# Side-chain requirements for a minibinder to ZapA

A surface that mixes apolar side chains with charges and exposed backbone groups poses a double problem: a binder must cover the greasy parts while replacing the hydrogen bonds that the polar parts make with water. The site considered here, on the cell division protein ZapA from *Rhodothalassium salexigens*, is such a surface. All structures and effects described are computed, and none is measured experimentally.

Target sequence: MGQITLHVNNRPYTLACRDGEEAQLVYLAAYVDDRINELIQKVGQVGEERLLLMTALLLADEMQEMQRGYGVVNADDAADKVTDAARSVEALVERLRQAS

Starting binder, 92 residues: MSETYKAQVLDVVLKKKGEEITYSSLRYEDGKYFKSEKEAKKFFEEKYKKYKGVEVVSVIIDNLNGVTPEMAEKIKKNFERQEKNAEEILKQ

Predicted structure:
Amino acid sequence: MGQITLHVNNRPYTLACRDGEEAQLVYLAAYVDDRINELIQKVGQVGEERLLLMTALLLADEMQEMQRGYGVVNADDAADKVTDAARSVEALVERLRQAS
Amino acid sequence: MSETYKAQVLDVVLKKKGEEITYSSLRYEDGKYFKSEKEAKKFFEEKYKKYKGVEVVSVIIDNLNGVTPEMAEKIKKNFERQEKNAEEILKQ
């Protein structure tokens, strides 16, 4: 069992971790910190707890968007989209045929 | 192919006017690793001599394995911004 100190918004956070997880945690903390700094550019220094909460919510929203994106490429969603597209083409062809 | 390298993450703690200011620094190139925390602290004490009223409180070394070049590049970029943020505070 290891320990790593991470820095987010120039504040230290010491976490316990499994041996070998340190590099991944450092990388993830850097990612989170980058998002916090982008948020500060938009909303200012609104407080550490608020910034962390807002960042967590933004990441959760991104995760939901990724899950919906993966759902679009699965077979059921792809079939629905193909069906919708086919119906749209059929409707267009029917309009063109009647206009002629 | 992901090649990984050993890295040192340095936890740098500075103090000015009773306030602690911290940031992380990355060492991941051959020949640039510190052999001890004492050596690292001396390096940062020399670095911050030019700042009035700044004390280097501690430099802690975390040795990491499994850092890819892609991870290192992103970590380094973030750590450089952390350092710049800390130094802006020191100028106040």

The binder's strands meet a target strand and loop around H7 and N10, while its second helix lies along the target helix bearing A23, V26, Y27, A30, D33 and D34. Each round edits the working design, the best binder up to that point.

## Round 1: V67K

V67K, in a binder loop, lowers predicted affinity. Valine only grazes the target's A23, and the lysine variant yields no reliable pose, so its contacts cannot explain the loss.

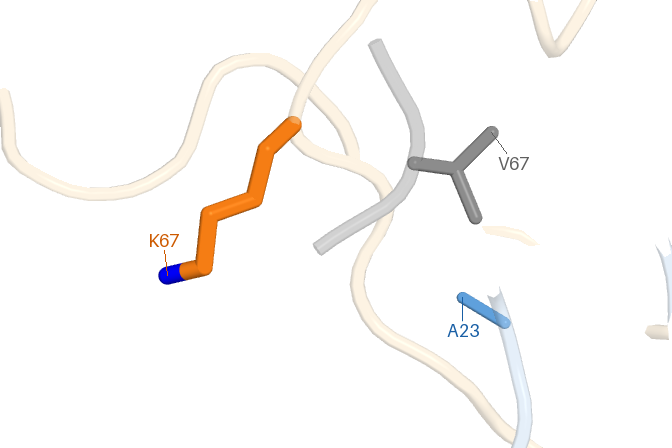
V67K laid onto the earlier pose near A23, with the old side chain gray, the new one orange and target residues blue. Dashes in these pictures mark polar contacts in a single prediction; the text counts only contacts that most of the models share.

## Round 2: S24G

With S24G, in the second strand, the modelled interaction gets stronger. Serine rests against the target's H7, which glycine hardly reaches, but the binder's T22 gains a backbone-to-backbone hydrogen bond with target N10. Removing the side chain may let the strand settle closer. The working design now carries G24.

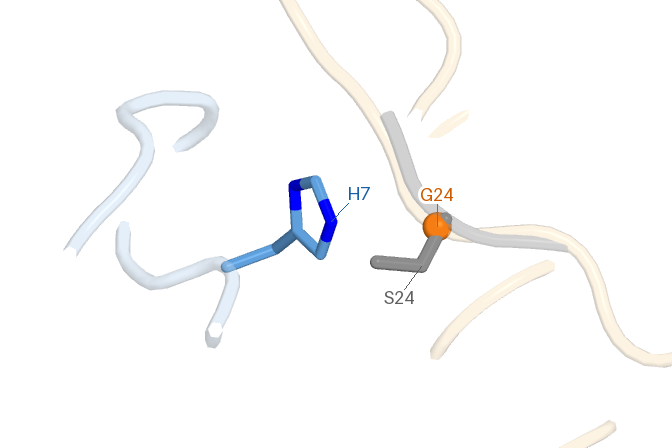
S24G beside target H7.

## Round 3: V9N

V9N, in the first strand, is predicted to be neutral. A marginal contact with the target's V26 gives way to a hydrogen bond with the backbone of its T5, which perhaps only repays the cost of desolvating the amide. V9 stays.

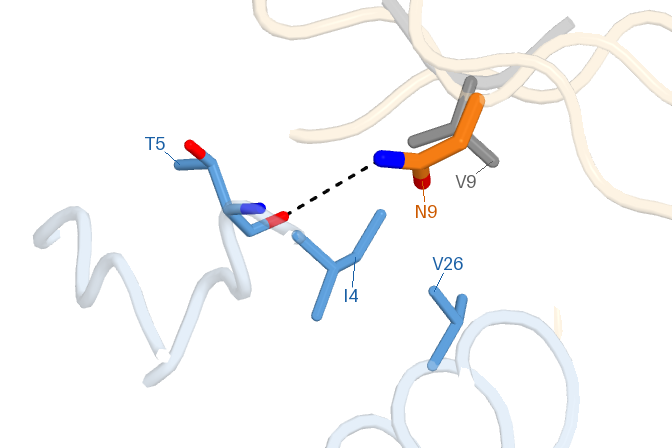
V9N with target I4, T5 and V26.

## Round 4: T22L

Predicted affinity is lower with T22L. In the second strand, threonine hydrogen-bonds to target H7 and, through both side chain and backbone, to N10. Leucine lies against target H7 and P12 but makes none of these bonds, and the binder's N78 and Q82 lose hydrogen bonds too. Apolar contact seems a poor substitute for this network.

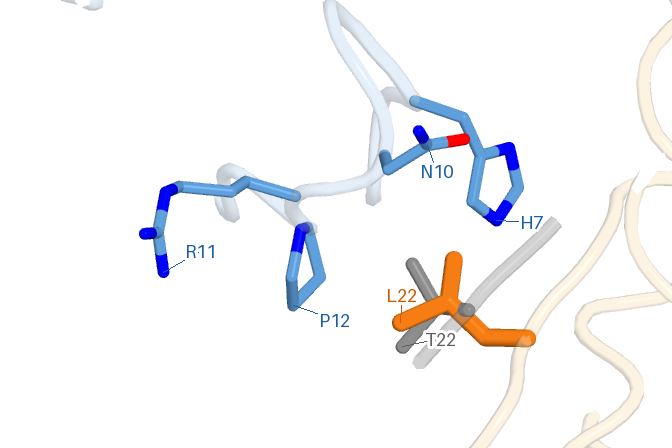
T22L with target H7, N10, R11 and P12.

## Round 5: V9I

V9I leaves predicted affinity essentially unchanged and is not adopted. Isoleucine, like valine, just brushes target V26, while the binder's L64 trades contact with V26 for contact with target I4.

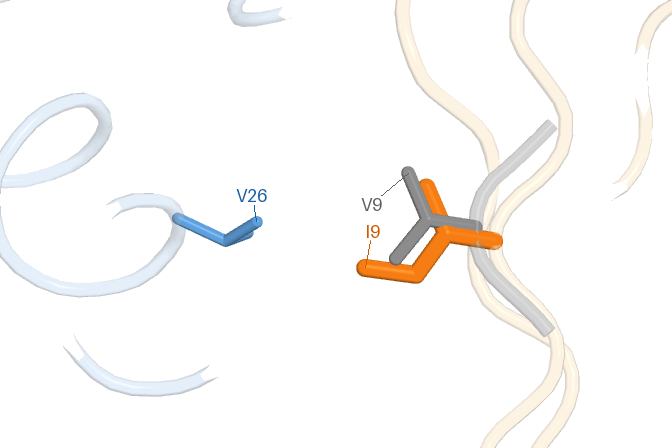
V9I near target V26.

## Round 6: K74W

K74W, in the second helix, is predicted to be deleterious. Lysine lies against the target's Y27, and tryptophan extends that contact to A30 and Y31. The wider coverage does not explain the loss, although removing a positive charge near the target's aspartates may contribute.

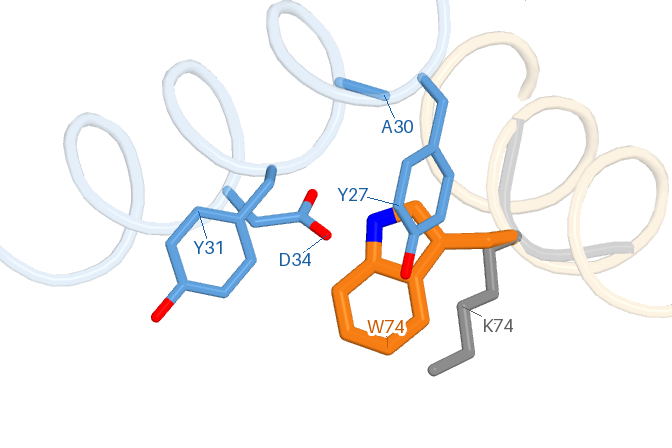
K74W with target Y27, A30, Y31 and D34.

## Round 7: T22D

The modelled interaction weakens with T22D. Aspartate keeps a hydrogen bond to target H7 and adds one to the backbone of R11, but both bonds to the N10 backbone disappear. A carboxylate cannot donate a hydrogen bond as a hydroxyl does, so polarity alone appears insufficient.

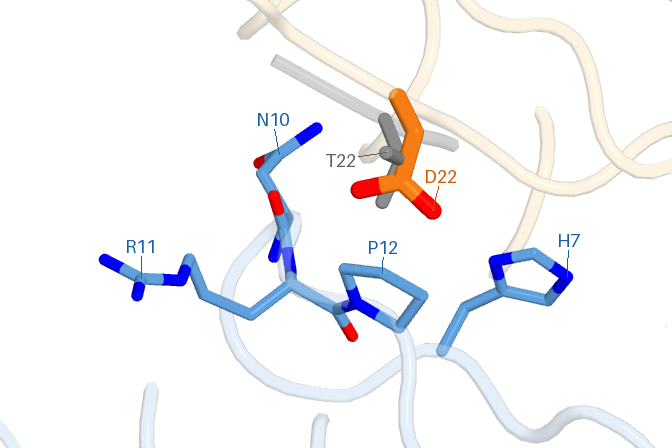
T22D with target H7, N10, R11 and P12.

## Round 8: N78H

N78H makes predicted affinity much lower. From the second helix, asparagine hydrogen-bonds to the target's D33, D34 and A30 backbone. Histidine keeps the D33 bond and reaches the target's H7 backbone, but gives up the bonds to A30 and D34, and the backbone pairing of binder T22 with N10 is lost. The ring probably cannot reproduce the compact amide's geometry.

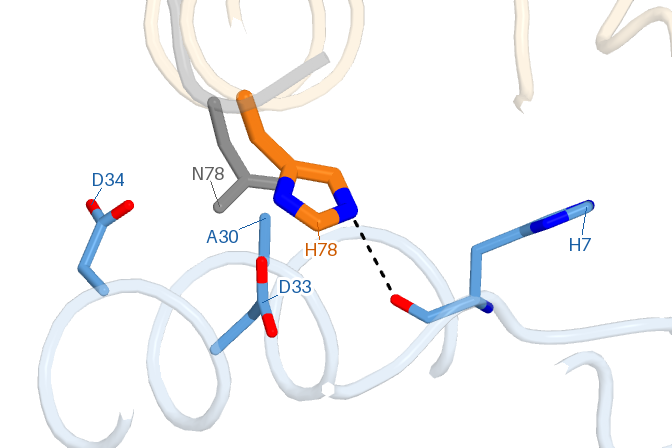
N78H with target H7, A30, D33 and D34.

## Round 9: Q82N

Shortening a second-helix side chain through Q82N is predicted to be deleterious. Glutamine hydrogen-bonds to the backbone of target H7, whereas asparagine bonds to target D33 instead. The shorter amide apparently cannot reach the strand, and its new partner does not compensate.

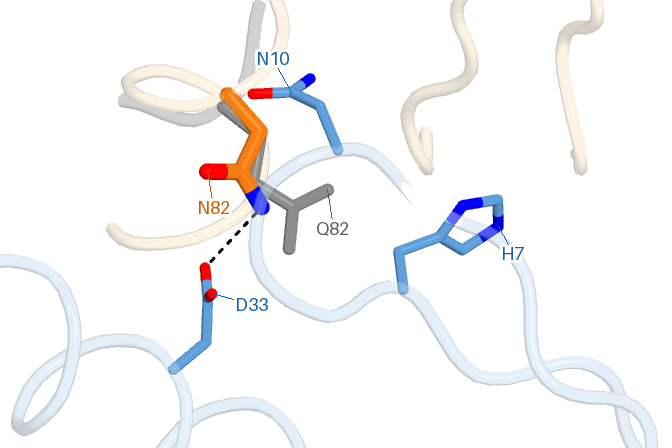
Q82N with target H7, N10 and D33.

## Round 10: F79R

F79R, also in the second helix, gives a weaker modelled interaction. Neither residue does more than skim the target near V26, but with arginine the binder's T22 loses its hydrogen bonds to target N10. The harm is plausibly indirect, and a new salt bridge from binder K74 to target D34 does not offset it.

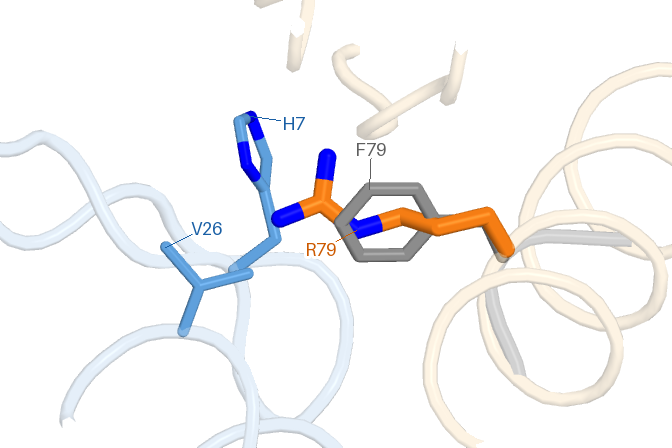
F79R near target H7 and V26.

## Round 11: Q82A

Predicted affinity falls with Q82A. The residue's own backbone still bonds to target N10, but the side-chain bond to the H7 backbone is gone. Asparagine loses the same bond, which suggests that it is glutamine's main contribution.

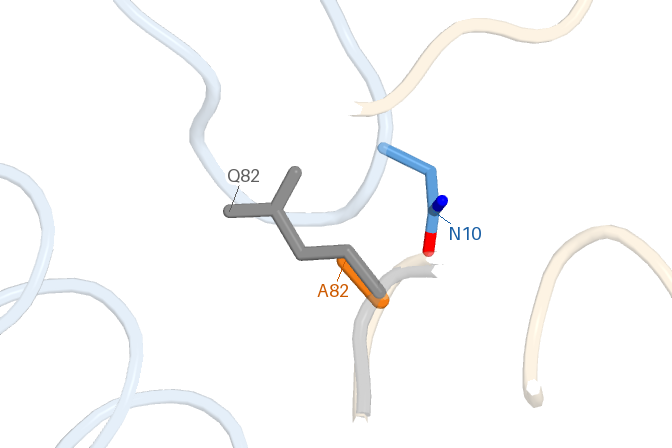
Q82A near target N10, with the old binder laid onto the new pose.

## Round 12: D11F

D11F, in the first strand, weakens the modelled interaction. Aspartate sits against target H7, and phenylalanine covers both H7 and P12. Binder T22 meanwhile loses its P12 contact and its backbone's bonds to N10, so the ring may be crowding its neighbour out.

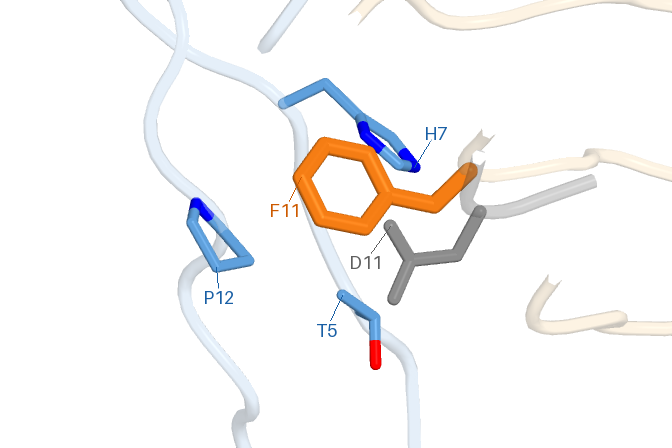
D11F with target T5, H7 and P12.

## Round 13: A86M

A86M, late in the second helix, is predicted to be deleterious. Methionine makes no more contact with target N10 than alanine's slight touch, and the T22 side chain of the binder loses its bond to the N10 backbone. Added bulk may disturb the fit against this loop.

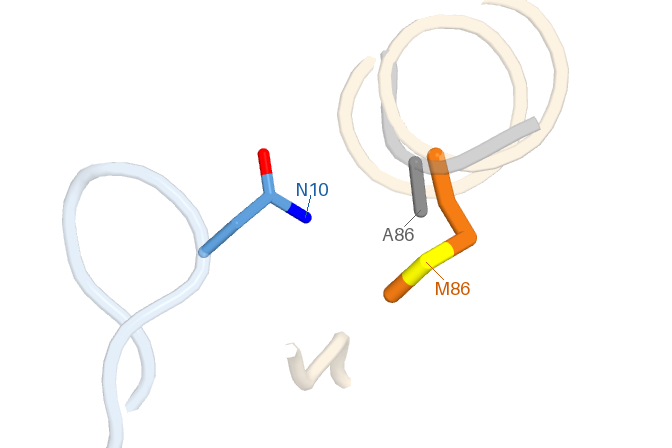
A86M beside target N10.

## Round 14: M71L

With M71L, early in the second helix, the modelled interaction becomes far weaker. Both side chains lie against target A23 and Y27, and the only contact lost is between binder L64 and target V26. This hardly accounts for so large an effect, though branched leucine may fit less well than flexible methionine.

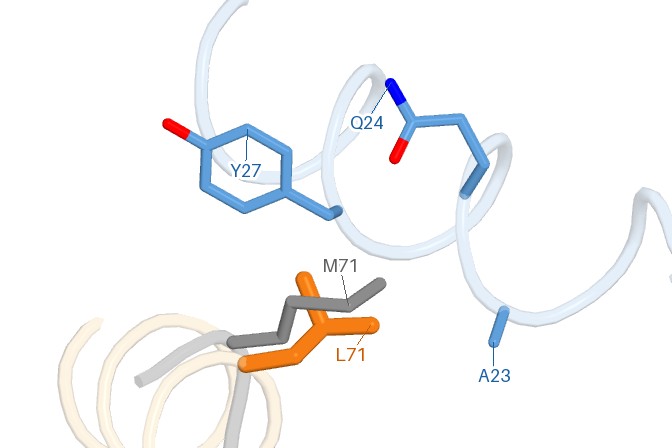
M71L with target A23, Q24 and Y27.

## Round 15: T22S

Predicted affinity is higher with T22S. Serine preserves threonine's hydrogen bonds to target H7 and N10 and its contact with P12. The contacts therefore do not explain the gain, but shedding the methyl group may ease a tight fit. S22 joins G24 in the working design.

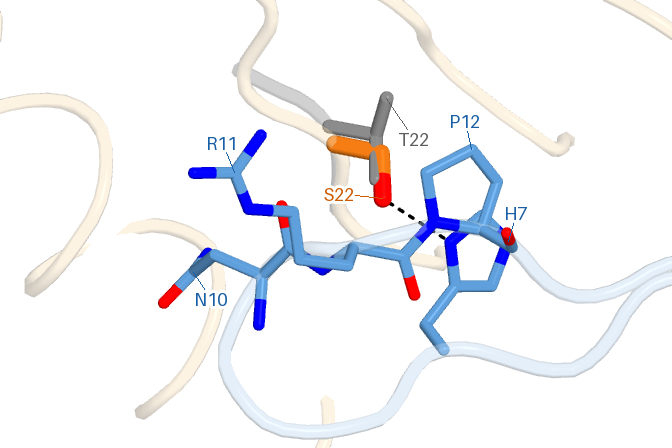
T22S with target H7, N10, R11 and P12.

## Round 16: F79Y

F79Y is predicted to be neutral, and F79 is retained. Tyrosine stays at the fringe of target V26 and now of H7, against which binder Q82 also comes to rest. Unlike arginine, it keeps an aromatic ring, which may be why the surrounding hydrogen bonds survive.

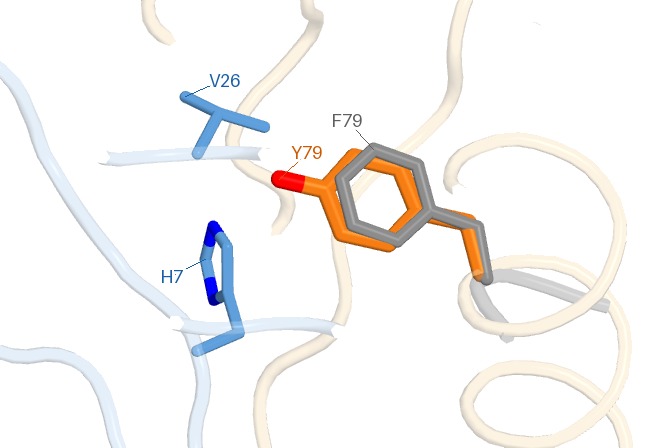
F79Y near target H7 and V26.

## Round 17: N78D

N78D is predicted to be strongly deleterious. Aspartate resembles asparagine in shape but lacks its hydrogen-bond donor, and the bonds to target A30, D33 and D34 all vanish. It also puts a negative charge close to D33, where repulsion is likely, and binder S22 loses its bond to target H7.

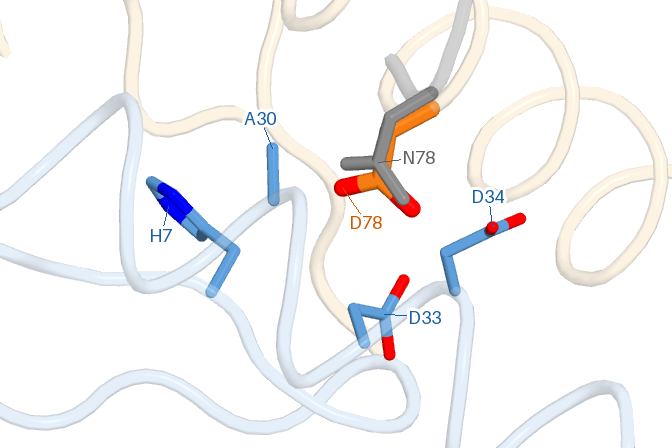
N78D with target H7, A30, D33 and D34.

## Round 18: S22F

S22F lowers predicted affinity. Phenylalanine retains contact with target P12 and a bond from its backbone to N10, but loses the hydroxyl's bonds and the backbone pairing. Binder I21 also parts from N10. As with leucine, a bulky apolar group seems unsuited to this position.

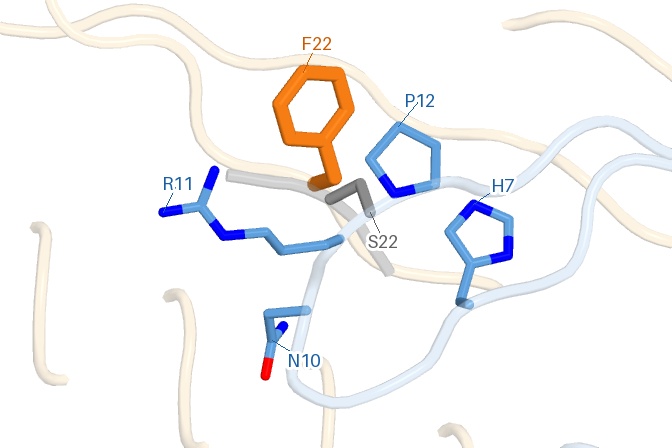
S22F with target H7, N10, R11 and P12.

## Round 19: E19Y

E19Y, in the second strand, makes no appreciable difference to predicted affinity and is not kept. Glutamate only brushes target R11 and tyrosine has no persistent contact, consistent with a position peripheral to the interface.

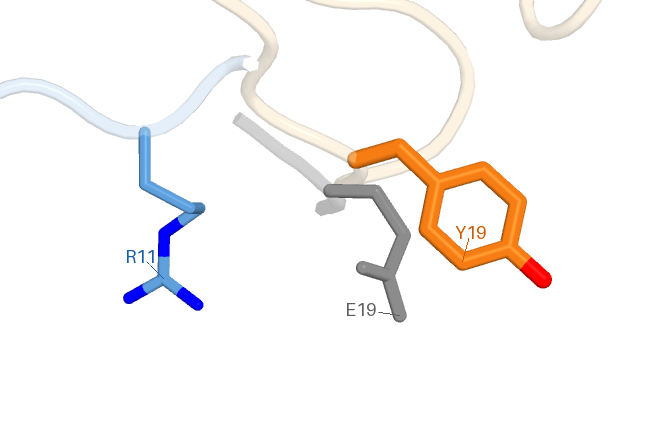
E19Y near target R11.

## The final design: T22S/S24G

The best design overall carries T22S/S24G. Its predicted affinity is much higher than that of the starting binder, and its interface is modelled with confidence.

Final sequence: MSETYKAQVLDVVLKKKGEEISYGSLRYEDGKYFKSEKEAKKFFEEKYKKYKGVEVVSVIIDNLNGVTPEMAEKIKKNFERQEKNAEEILKQ

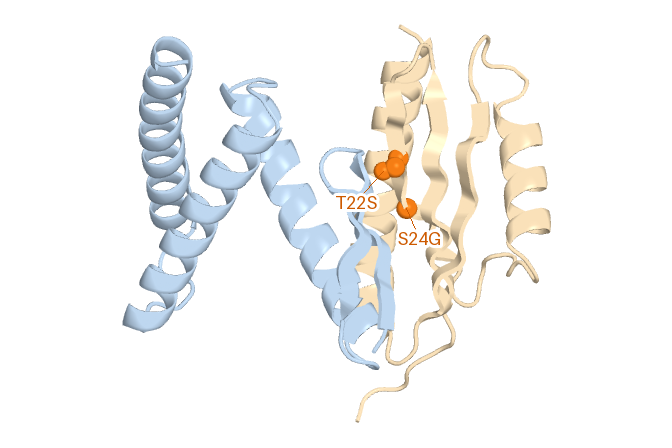
The final complex, with the target pale blue, the binder pale orange and the side chains that differ from the start as orange spheres.

## What the target asks of a binder

Against the target's H7 and N10, the predictions favor small residues on the binder's second strand: glycine at 24 and a hydroxyl at 22, preferably serine. Apolar bulk or a carboxylate at 22 disrupts the bonds to the N10 backbone. Larger residues at binder positions 11 and 86, and arginine at 79, appear to disturb the same network from nearby.

Along the binder's second helix, the predictions favor asparagine at 78, a neutral amide able to bond to target A30, D33 and D34, and glutamine at 82, long enough to reach the target's H7 backbone. Histidine or aspartate at 78 is especially costly in the models. Binder R81 adds a salt bridge to target D34, although alternatives to it are untested.

The target's apolar patch of A23, V26 and Y27 is covered by binder L64, M71, K74 and I75. Here the predictions strongly favor methionine over leucine at 71, and they also favor lysine over tryptophan at 74 and valine over lysine at nearby 67. Binder positions 9 and 19 tolerate the edits tried, without predicted benefit. Overall, the models favor a close fit with well-matched hydrogen bonds over added side-chain bulk.